# A nanobody against a helical face of a DUF6165 protein

The surface this nanobody covers is built from helices, where charged side chains lie among alanines and leucines. It belongs to a DUF6165 family protein from Methylocystis sp. MJC1.

Target sequence: MTNRQSISGNNEPLMLPASIGELFDRISILELKEHHIADVKKLSNVRQELKLLRETECRLRLATSDLASVRRELAEVNAALWAIEDEIRECERRGDFGSRFIELARSVYLQNDRRSALKYRLNQLCGSSLVEEKSYC

Starting nanobody: QVQLQESGGGLVQAGGSLRLSCAASGSISSNAQMTWYRQAPGKQREWVATMISSSLKTYASSVEGRFTLSRDNAKNTVYLQMNSLKPEDTAVYYCNLFQRRAFYWGQGTQVTVSS

Structure prediction before any mutation:
């Protein structure tokens, strides 16, 4: 229910399971897009998806206080990835493939490893936070 | 295998400064990321700052502009320079190393900021 994917026809909508870590990760990425995108149509699409995901979060009744710090850290990892990838593209545009480019390129996979670990921690905290009321995780 | 030792905590008046150190020993990856967390009494542990690499650092909004990460590669030590300290910064500060998809923790060092 938390992720809507549908394939229509005589086929009922396909519902795929999603983790709480995936939900928060996607929210953080959309929040970055909301801050960076100036195009009114693209921004409207971002805000629509973000609204749906925040409604999904609300329905899950998660214990927000335990999650807030890990969510902030995940948001910072995604913000760092955004900035790193922007700078890599600038290096590419200038043809500057020196030591800074290499450091940035290596940082992408390092940050993705941390991103995965934080998503795992969110899944653990959500499971722990929802032990008595958990019916949707 | 990996051991972390924090130091540099203590009592300081509001507006003052402290420098925390996190020395790492054992098998340290070139990909290791060093992170500071803190935990105030009765509160959950919170993320403070991460050194992604020598030139890539991130900070929680509550400390940005006041806290600065640096590193001494010869000593395998990461520093947290804490300036303009506030009573709200009172906590046990923990050093964390993330490498090979695992987190390693130090024992913590107490920072107390009096008003």
């Amino acid at each position: 229910m938390t992720n809507r994917q549908s394939i229509s026809g005589n086929n009922e909508p396909l519902m795929l399971p999603a983790s709480i870590g995936e939900l928060f990760d996607r929210i953080s990425i959309l929040e970055l897009k909301e801050h960076h995108i100036a195009d009114v149509k693209k921004l409207s699409n971002v805000r629509q998806e973000l609204k749906l995901l925040r409604e999904t979060e609300c329905r899950l009744r998660l214990a927000t206080s335990d999650l807030a710090s890990v969510r902030r850290e995940l948001a910072e990892v995604n913000a760092a990835l955004w900035a790193i990838e922007d700078e890599i593209r600038e290096c590419e545009r200038r043809g500057d493939f020196g030591s800074r480019f290499i450091e940035l390129a290596r940082s992408v996979y390092l940050q993705n490893d941390r991103r995965s670990a934080l998503k795992y921690r969110l899944n653990q905290l959500c499971g722990s936070s929802l032990v008595e009321e958990k019916s949707y995780c | 295998q990996v051991q972390l030792q924090e130091s540099g905590g203590g009592l300081v008046q509001a507006g003052g400064s402290l420098r925390l150190s996190c020395a790492a020993s054992g098998s340290i990856s070139s990909n290791a990321q060093m992170t500071w967390y803190r935990q105030a009494p009765g509160k959950q542990r919170e993320w403070v700052a991460t050194m992604i690499s020598s030139s890539l650092k991130t900070y929680a909004s509550s400390v940005e502009g006041r806290f600065t990460l640096s590193r001494d590669n010869a000593k395998n030590t990461v520093y947290l320079q804490m300036n303009s300290l506030k009573p709200e910064d009172t906590a046990v500060y923990y050093c964390n190393l993330f490498q090979r998809r695992a987190f390693y923790w130090g024992q913590g060092t107490q920072v107390t900021v009096s008003s």

All structures and binding changes here are computed, and none is measured in the lab. Residues are numbered sequentially along each chain, not by an antibody scheme. Each design mutates the baseline, the best nanobody so far.

## 1. N31F+T35R+F98E

In the nanobody's CDR1, Asn31 hydrogen-bonds to target Arg106 and touches Leu110, while Thr35 hydrogen-bonds to target Arg114. Phe98 in CDR3 rests against target Asp113, Arg114 and Ala117. Predicted binding is weaker, with no reliable placement of the nanobody. Arg35 may repel target Arg114 and Glu98 gives up an aromatic ring, but neither can be singled out.

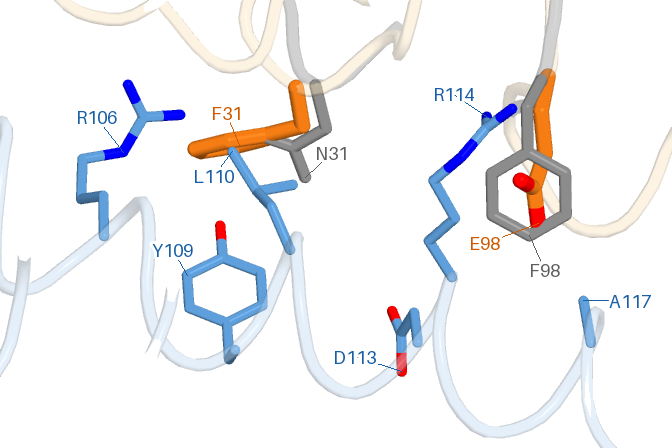
N31F and F98E overlaid on the earlier pose near target Arg106, Leu110 and Arg114, with old side chains gray, new ones orange and target residues blue. In every panel, a dashed line is a polar contact in that particular model; the discussion ignores those that don't recur across predictions.

## 2. F98D

Here only the nanobody's Phe98 changes, losing the ring that covers target Asp113, Arg114 and Ala117. The mutation is computed to be unfavorable, and the pose is uncertain. Although aspartate could pair with Arg114, it probably cannot replace the ring's broad contact.

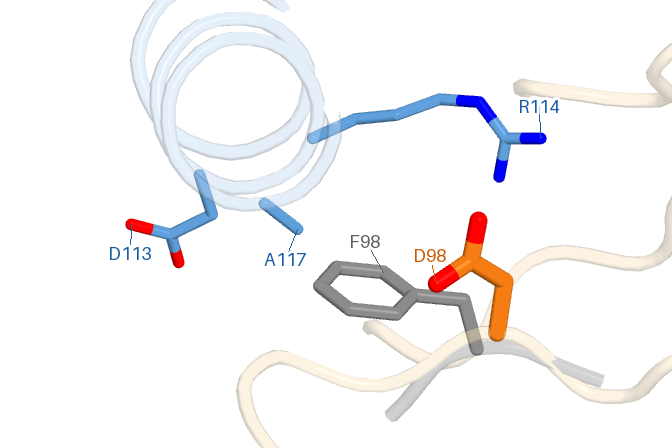
F98D overlaid on the earlier pose beside target Asp113, Arg114 and Ala117.

## 3. T35D+T50D+S55E

The nanobody's Thr35 bonds to target Arg114, and Thr50 in CDR2 grazes Glu73 and Arg114. Ser55, also in CDR2, hydrogen-bonds to target Arg100 and Glu103. This design ranks worse and has no dependable pose. The added acids may be repelled by the target's glutamates.

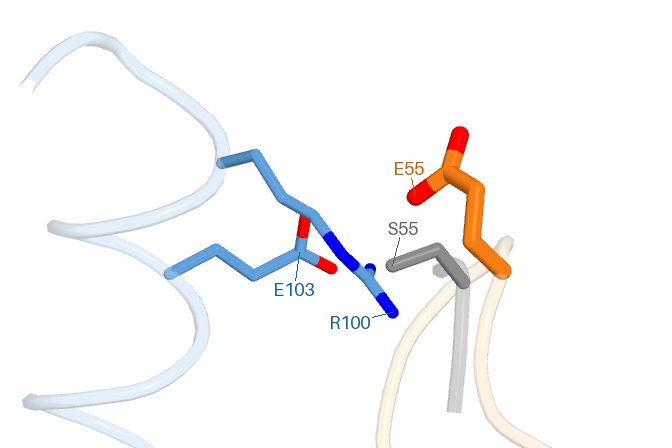
S55E overlaid on the earlier pose beside target Arg100 and Glu103.

## 4. S55D

This mutation replaces only the nanobody's Ser55, the partner of target Arg100 and Glu103. It is expected to hurt, and the binding geometry is unresolved. Serine can donate a hydrogen bond to Glu103, whereas either acid tried here would likely repel it.

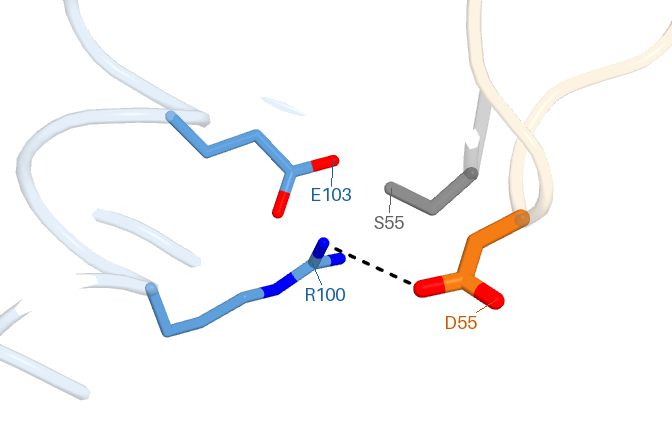
S55D with target Arg100 and Glu103.

## 5. L56I

Leu56 in the nanobody's CDR2 leans on target Ile84. With isoleucine, predicted binding is stronger, and L56I enters the baseline. Ile56 lies against target Glu103 and Leu104 instead, and framework Arg45 gains a backbone hydrogen bond to target Arg72. Branching nearer the backbone may fit this helix better.

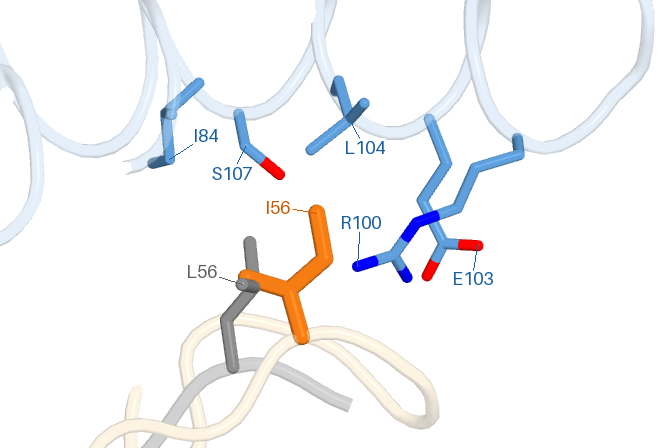
L56I with target Ile84, Glu103 and Leu104.

## 6. I52L+F98R

The nanobody's Ile52 in CDR2 contacts target Gln111, and Phe98 covers Asp113, Arg114 and Ala117. The predicted effect is strongly negative, with no trustworthy pose. Losing the ring is again a plausible cause, though Leu52 may contribute.

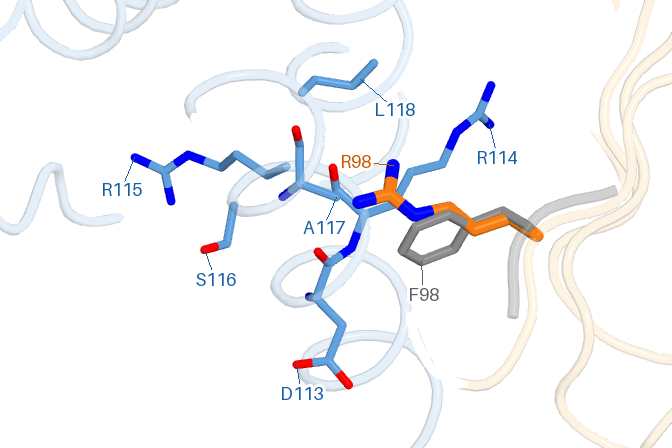
F98R overlaid on the earlier pose near target Asp113, Arg114 and Ala117.

## 7. T50W

The nanobody's Thr50 only brushes target Arg114. With tryptophan, the design ranks far worse and cannot be placed reliably. The indole is probably too large, since light contact need not mean spare room.

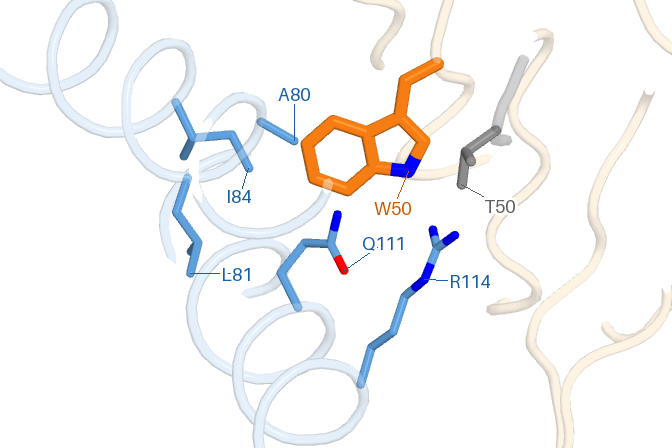
T50W with target Ala80, Ile84, Gln111 and Arg114.

## 8. Q33F+I56Y

Gln33 in the nanobody's CDR1 hydrogen-bonds to the backbone of target Leu110 and touches Arg114, while Ile56 meets Glu103 and Leu104. Predicted binding is much weaker, and no clear pose emerges. Phenylalanine cannot make glutamine's hydrogen bond, and either ring could crowd the interface.

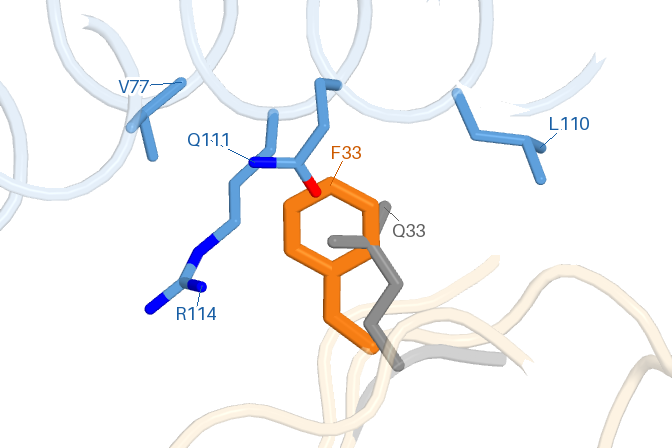
Q33F overlaid on the earlier pose near target Leu110, Gln111 and Arg114.

## 9. F103G

Phe103 in the nanobody's CDR3 spans target Arg114, Ala117, Leu118 and Arg121. Glycine is computed to be highly unfavorable, leaving the pose in doubt. Removing the side chain presumably uncovers a nonpolar patch and loosens the loop.

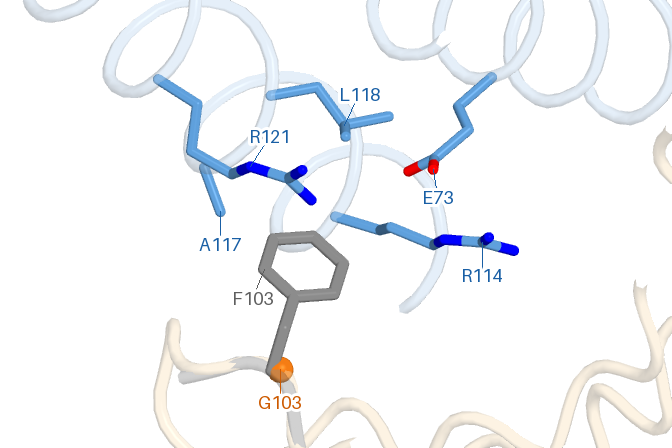
F103G overlaid on the earlier pose near target Arg114, Ala117, Leu118 and Arg121.

## 10. S53T

The nanobody's Ser53 in CDR2 touches and hydrogen-bonds to target Glu103. Threonine is expected to help greatly, and S53T joins L56I in the baseline. Thr53 keeps the bond, Ile52 gains contact with target Leu110, and Ile56 reaches target Arg100 and Ser107. The extra methyl may settle the loop into closer packing, even though Ser55 loses its side-chain hydrogen bonds.

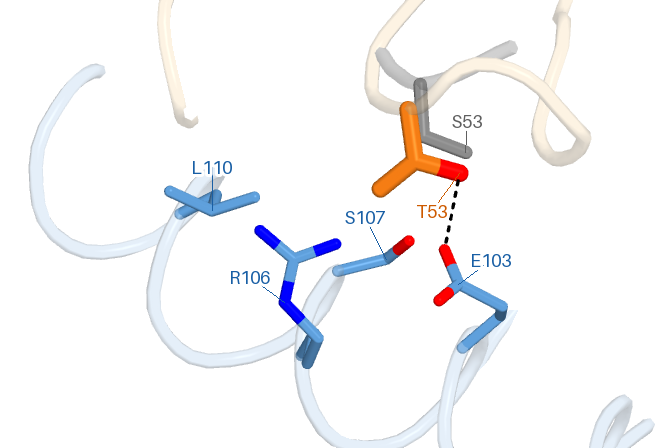
S53T with target Glu103, Arg106, Ser107 and Leu110.

## 11. N31G+T53P

The nanobody's Asn31 now rests on target Leu110, and Thr53 bonds to Glu103. The pair ranks far worse. Gly31 hardly reaches the target, and Pro53 touches Leu110 but loses the hydrogen bond. The nanobody's Ile52, Gln44 and Arg45 also lose contacts with target Leu110, Arg72 and Glu73, respectively, suggesting a shift across the interface.

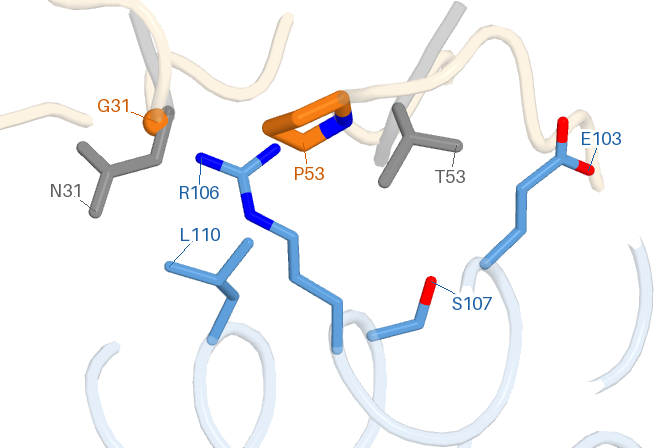
T53P and N31G with target Glu103, Arg106 and Leu110.

## 12. N31E+T58Q+R101W

The nanobody's Asn31 touches target Leu110, Thr58 in CDR2 skims Ala80, and Arg101 in CDR3 by now only grazes Asp113, Ser116 and Ala117. The predicted effect is positive, and all three are carried forward. Gln58 lies against target Ala80 and hydrogen-bonds to its backbone, while Trp101 covers Ser116 and Ala117. These fuller contacts may account for the gain. Glu31 still touches target Leu110 but sits near the like-charged Asp113, so it may not help.

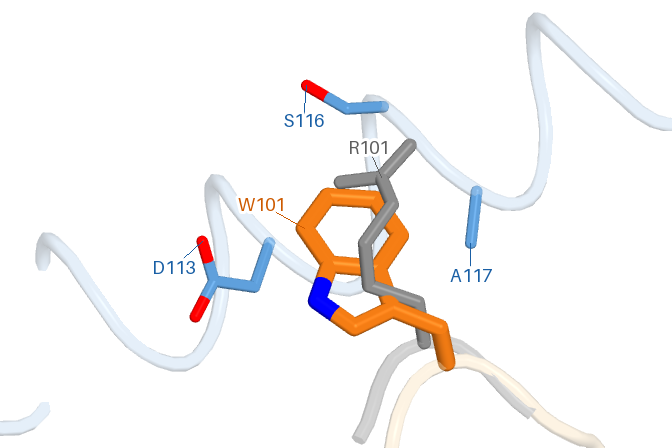
R101W with target Asp113, Ser116 and Ala117.

## 13. Q33K

The nanobody's Gln33 lies against target Leu110 and bonds to its backbone. Lysine makes predicted binding much weaker, without a credible pose. Like phenylalanine, it lacks the amide that seems to suit this site, and it may also repel target Arg114.

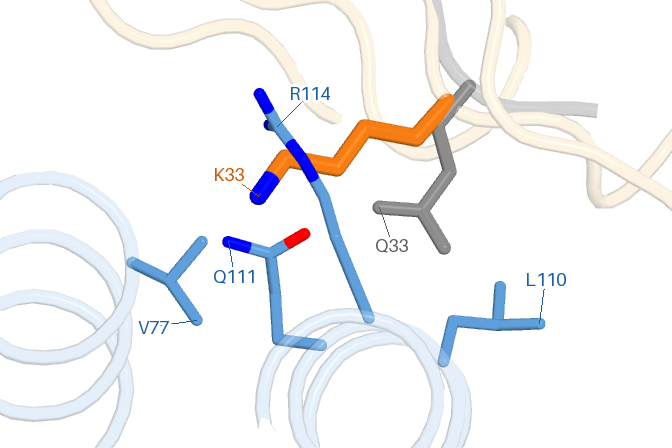
Q33K overlaid on the earlier pose near target Leu110, Gln111 and Arg114.

## 14. I56V+Q58R

The nanobody's Ile56 contacts target Arg100, Glu103 and Leu104, and Gln58 bonds to the backbone of Ala80. The combination is computed to be favorable and becomes the baseline. Val56 fits against target Glu103, Leu104 and Ser107. Arg58 stays on Ala80 and trades the backbone bond for a salt bridge with target Glu76, a plausible but unisolated source of the gain. Elsewhere, the nanobody's Gln33 gains a hydrogen bond to target Gln111, and Thr35 loses its bond to Arg114.

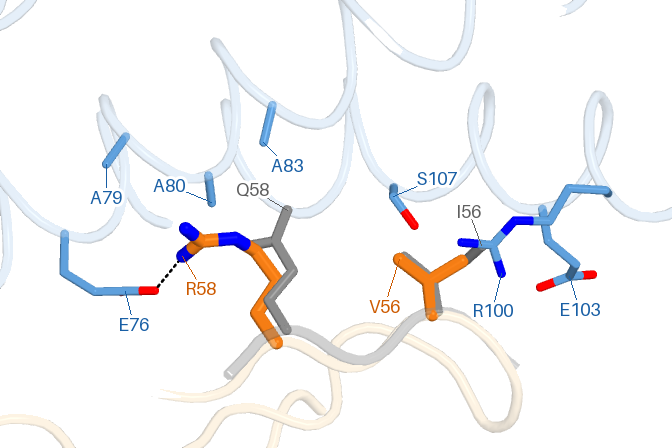
I56V and Q58R with target Glu76, Ala80, Glu103 and Ser107.

## 15. T53Q+F103W

The nanobody's Thr53 bonds to target Glu103, while its Phe103 covers target Arg114, Ala117 and Leu118. These mutations are expected to hurt badly. Gln53 bonds to target Arg106 and Ser107 instead, and Trp103 bonds to Glu73 while leaving Arg114. The nanobody's Gln33 loses its packing with target Leu110 and its bond to Gln111, and Tyr37 no longer packs against Glu73. The larger side chains may gain their bonds at their neighbors' expense.

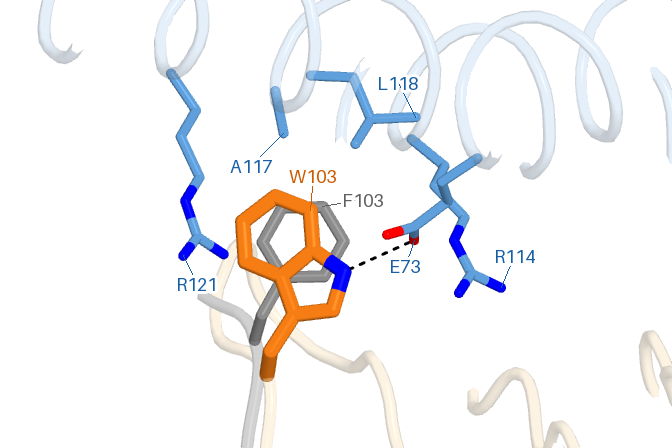
F103W with target Glu73, Arg114, Ala117 and Leu118.

## 16. R58K+F98P

The nanobody's Arg58 pairs with target Glu76 and touches Ala80, and Phe98 still covers Asp113, Arg114 and Ala117. The design ranks far worse, with no convincing pose. Lysine keeps the charge, so suspicion falls more on proline, which removes the ring and constrains the backbone.

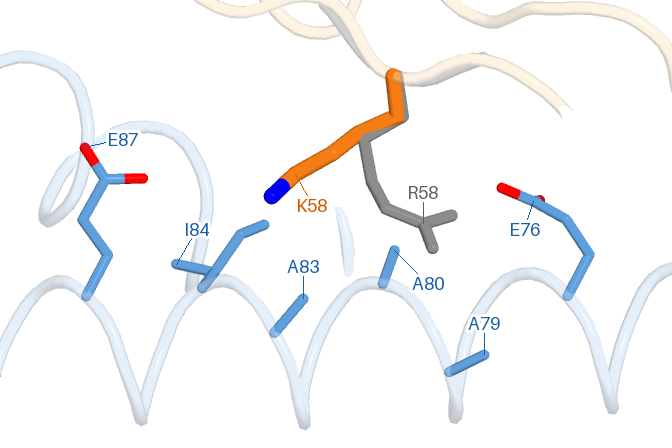
R58K overlaid on the earlier pose near target Glu76 and Ala80.

## What the predictions favor

Design 14 is the best overall, carrying N31E+S53T+L56V+T58R+R101W. Its predicted binding is much stronger than the starting nanobody's, and its interface is modelled with confidence.

Final nanobody: QVQLQESGGGLVQAGGSLRLSCAASGSISSEAQMTWYRQAPGKQREWVATMITSSVKRYASSVEGRFTLSRDNAKNTVYLQMNSLKPEDTAVYYCNLFQRWAFYWGQGTQVTVSS

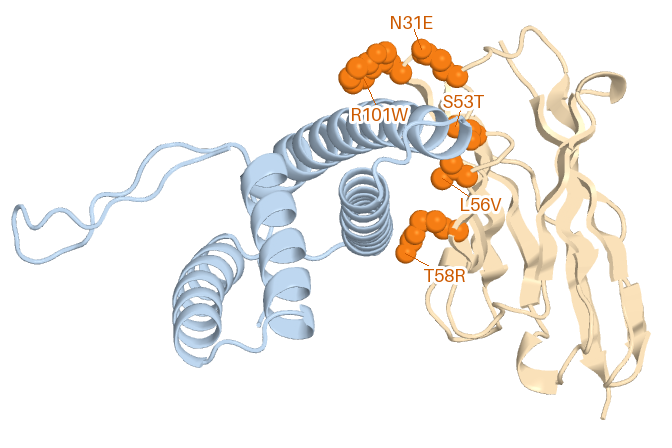
The final complex, with the target pale blue, the nanobody pale orange and its mutated side chains as orange spheres.

The predictions favor aromatic cover from CDR3 over the target stretch from Asp113 to Leu118. Phe98 and Phe103 supply it, since every design replacing either ranks worse, and Trp101 extends it. In CDR1, they favor the amide of Gln33 against target Leu110 and Gln111.

In CDR2, they favor compact, beta-branched residues: Thr53 bonding to target Glu103, and isoleucine or valine at 56 against Leu104. Position 58 appears to suit a long polar side chain reaching target Ala80 or Glu76. The framework's Tyr37, Gln44, Arg45 and Trp47, never mutated, complete the interface, mainly along target Ser69 to Glu76.

The predictions argue against an acid at nanobody position 55, great bulk at 50, lysine at 33 and the loss of either CDR3 phenylalanine. They also argue against new hydrogen bonds that cost existing packing.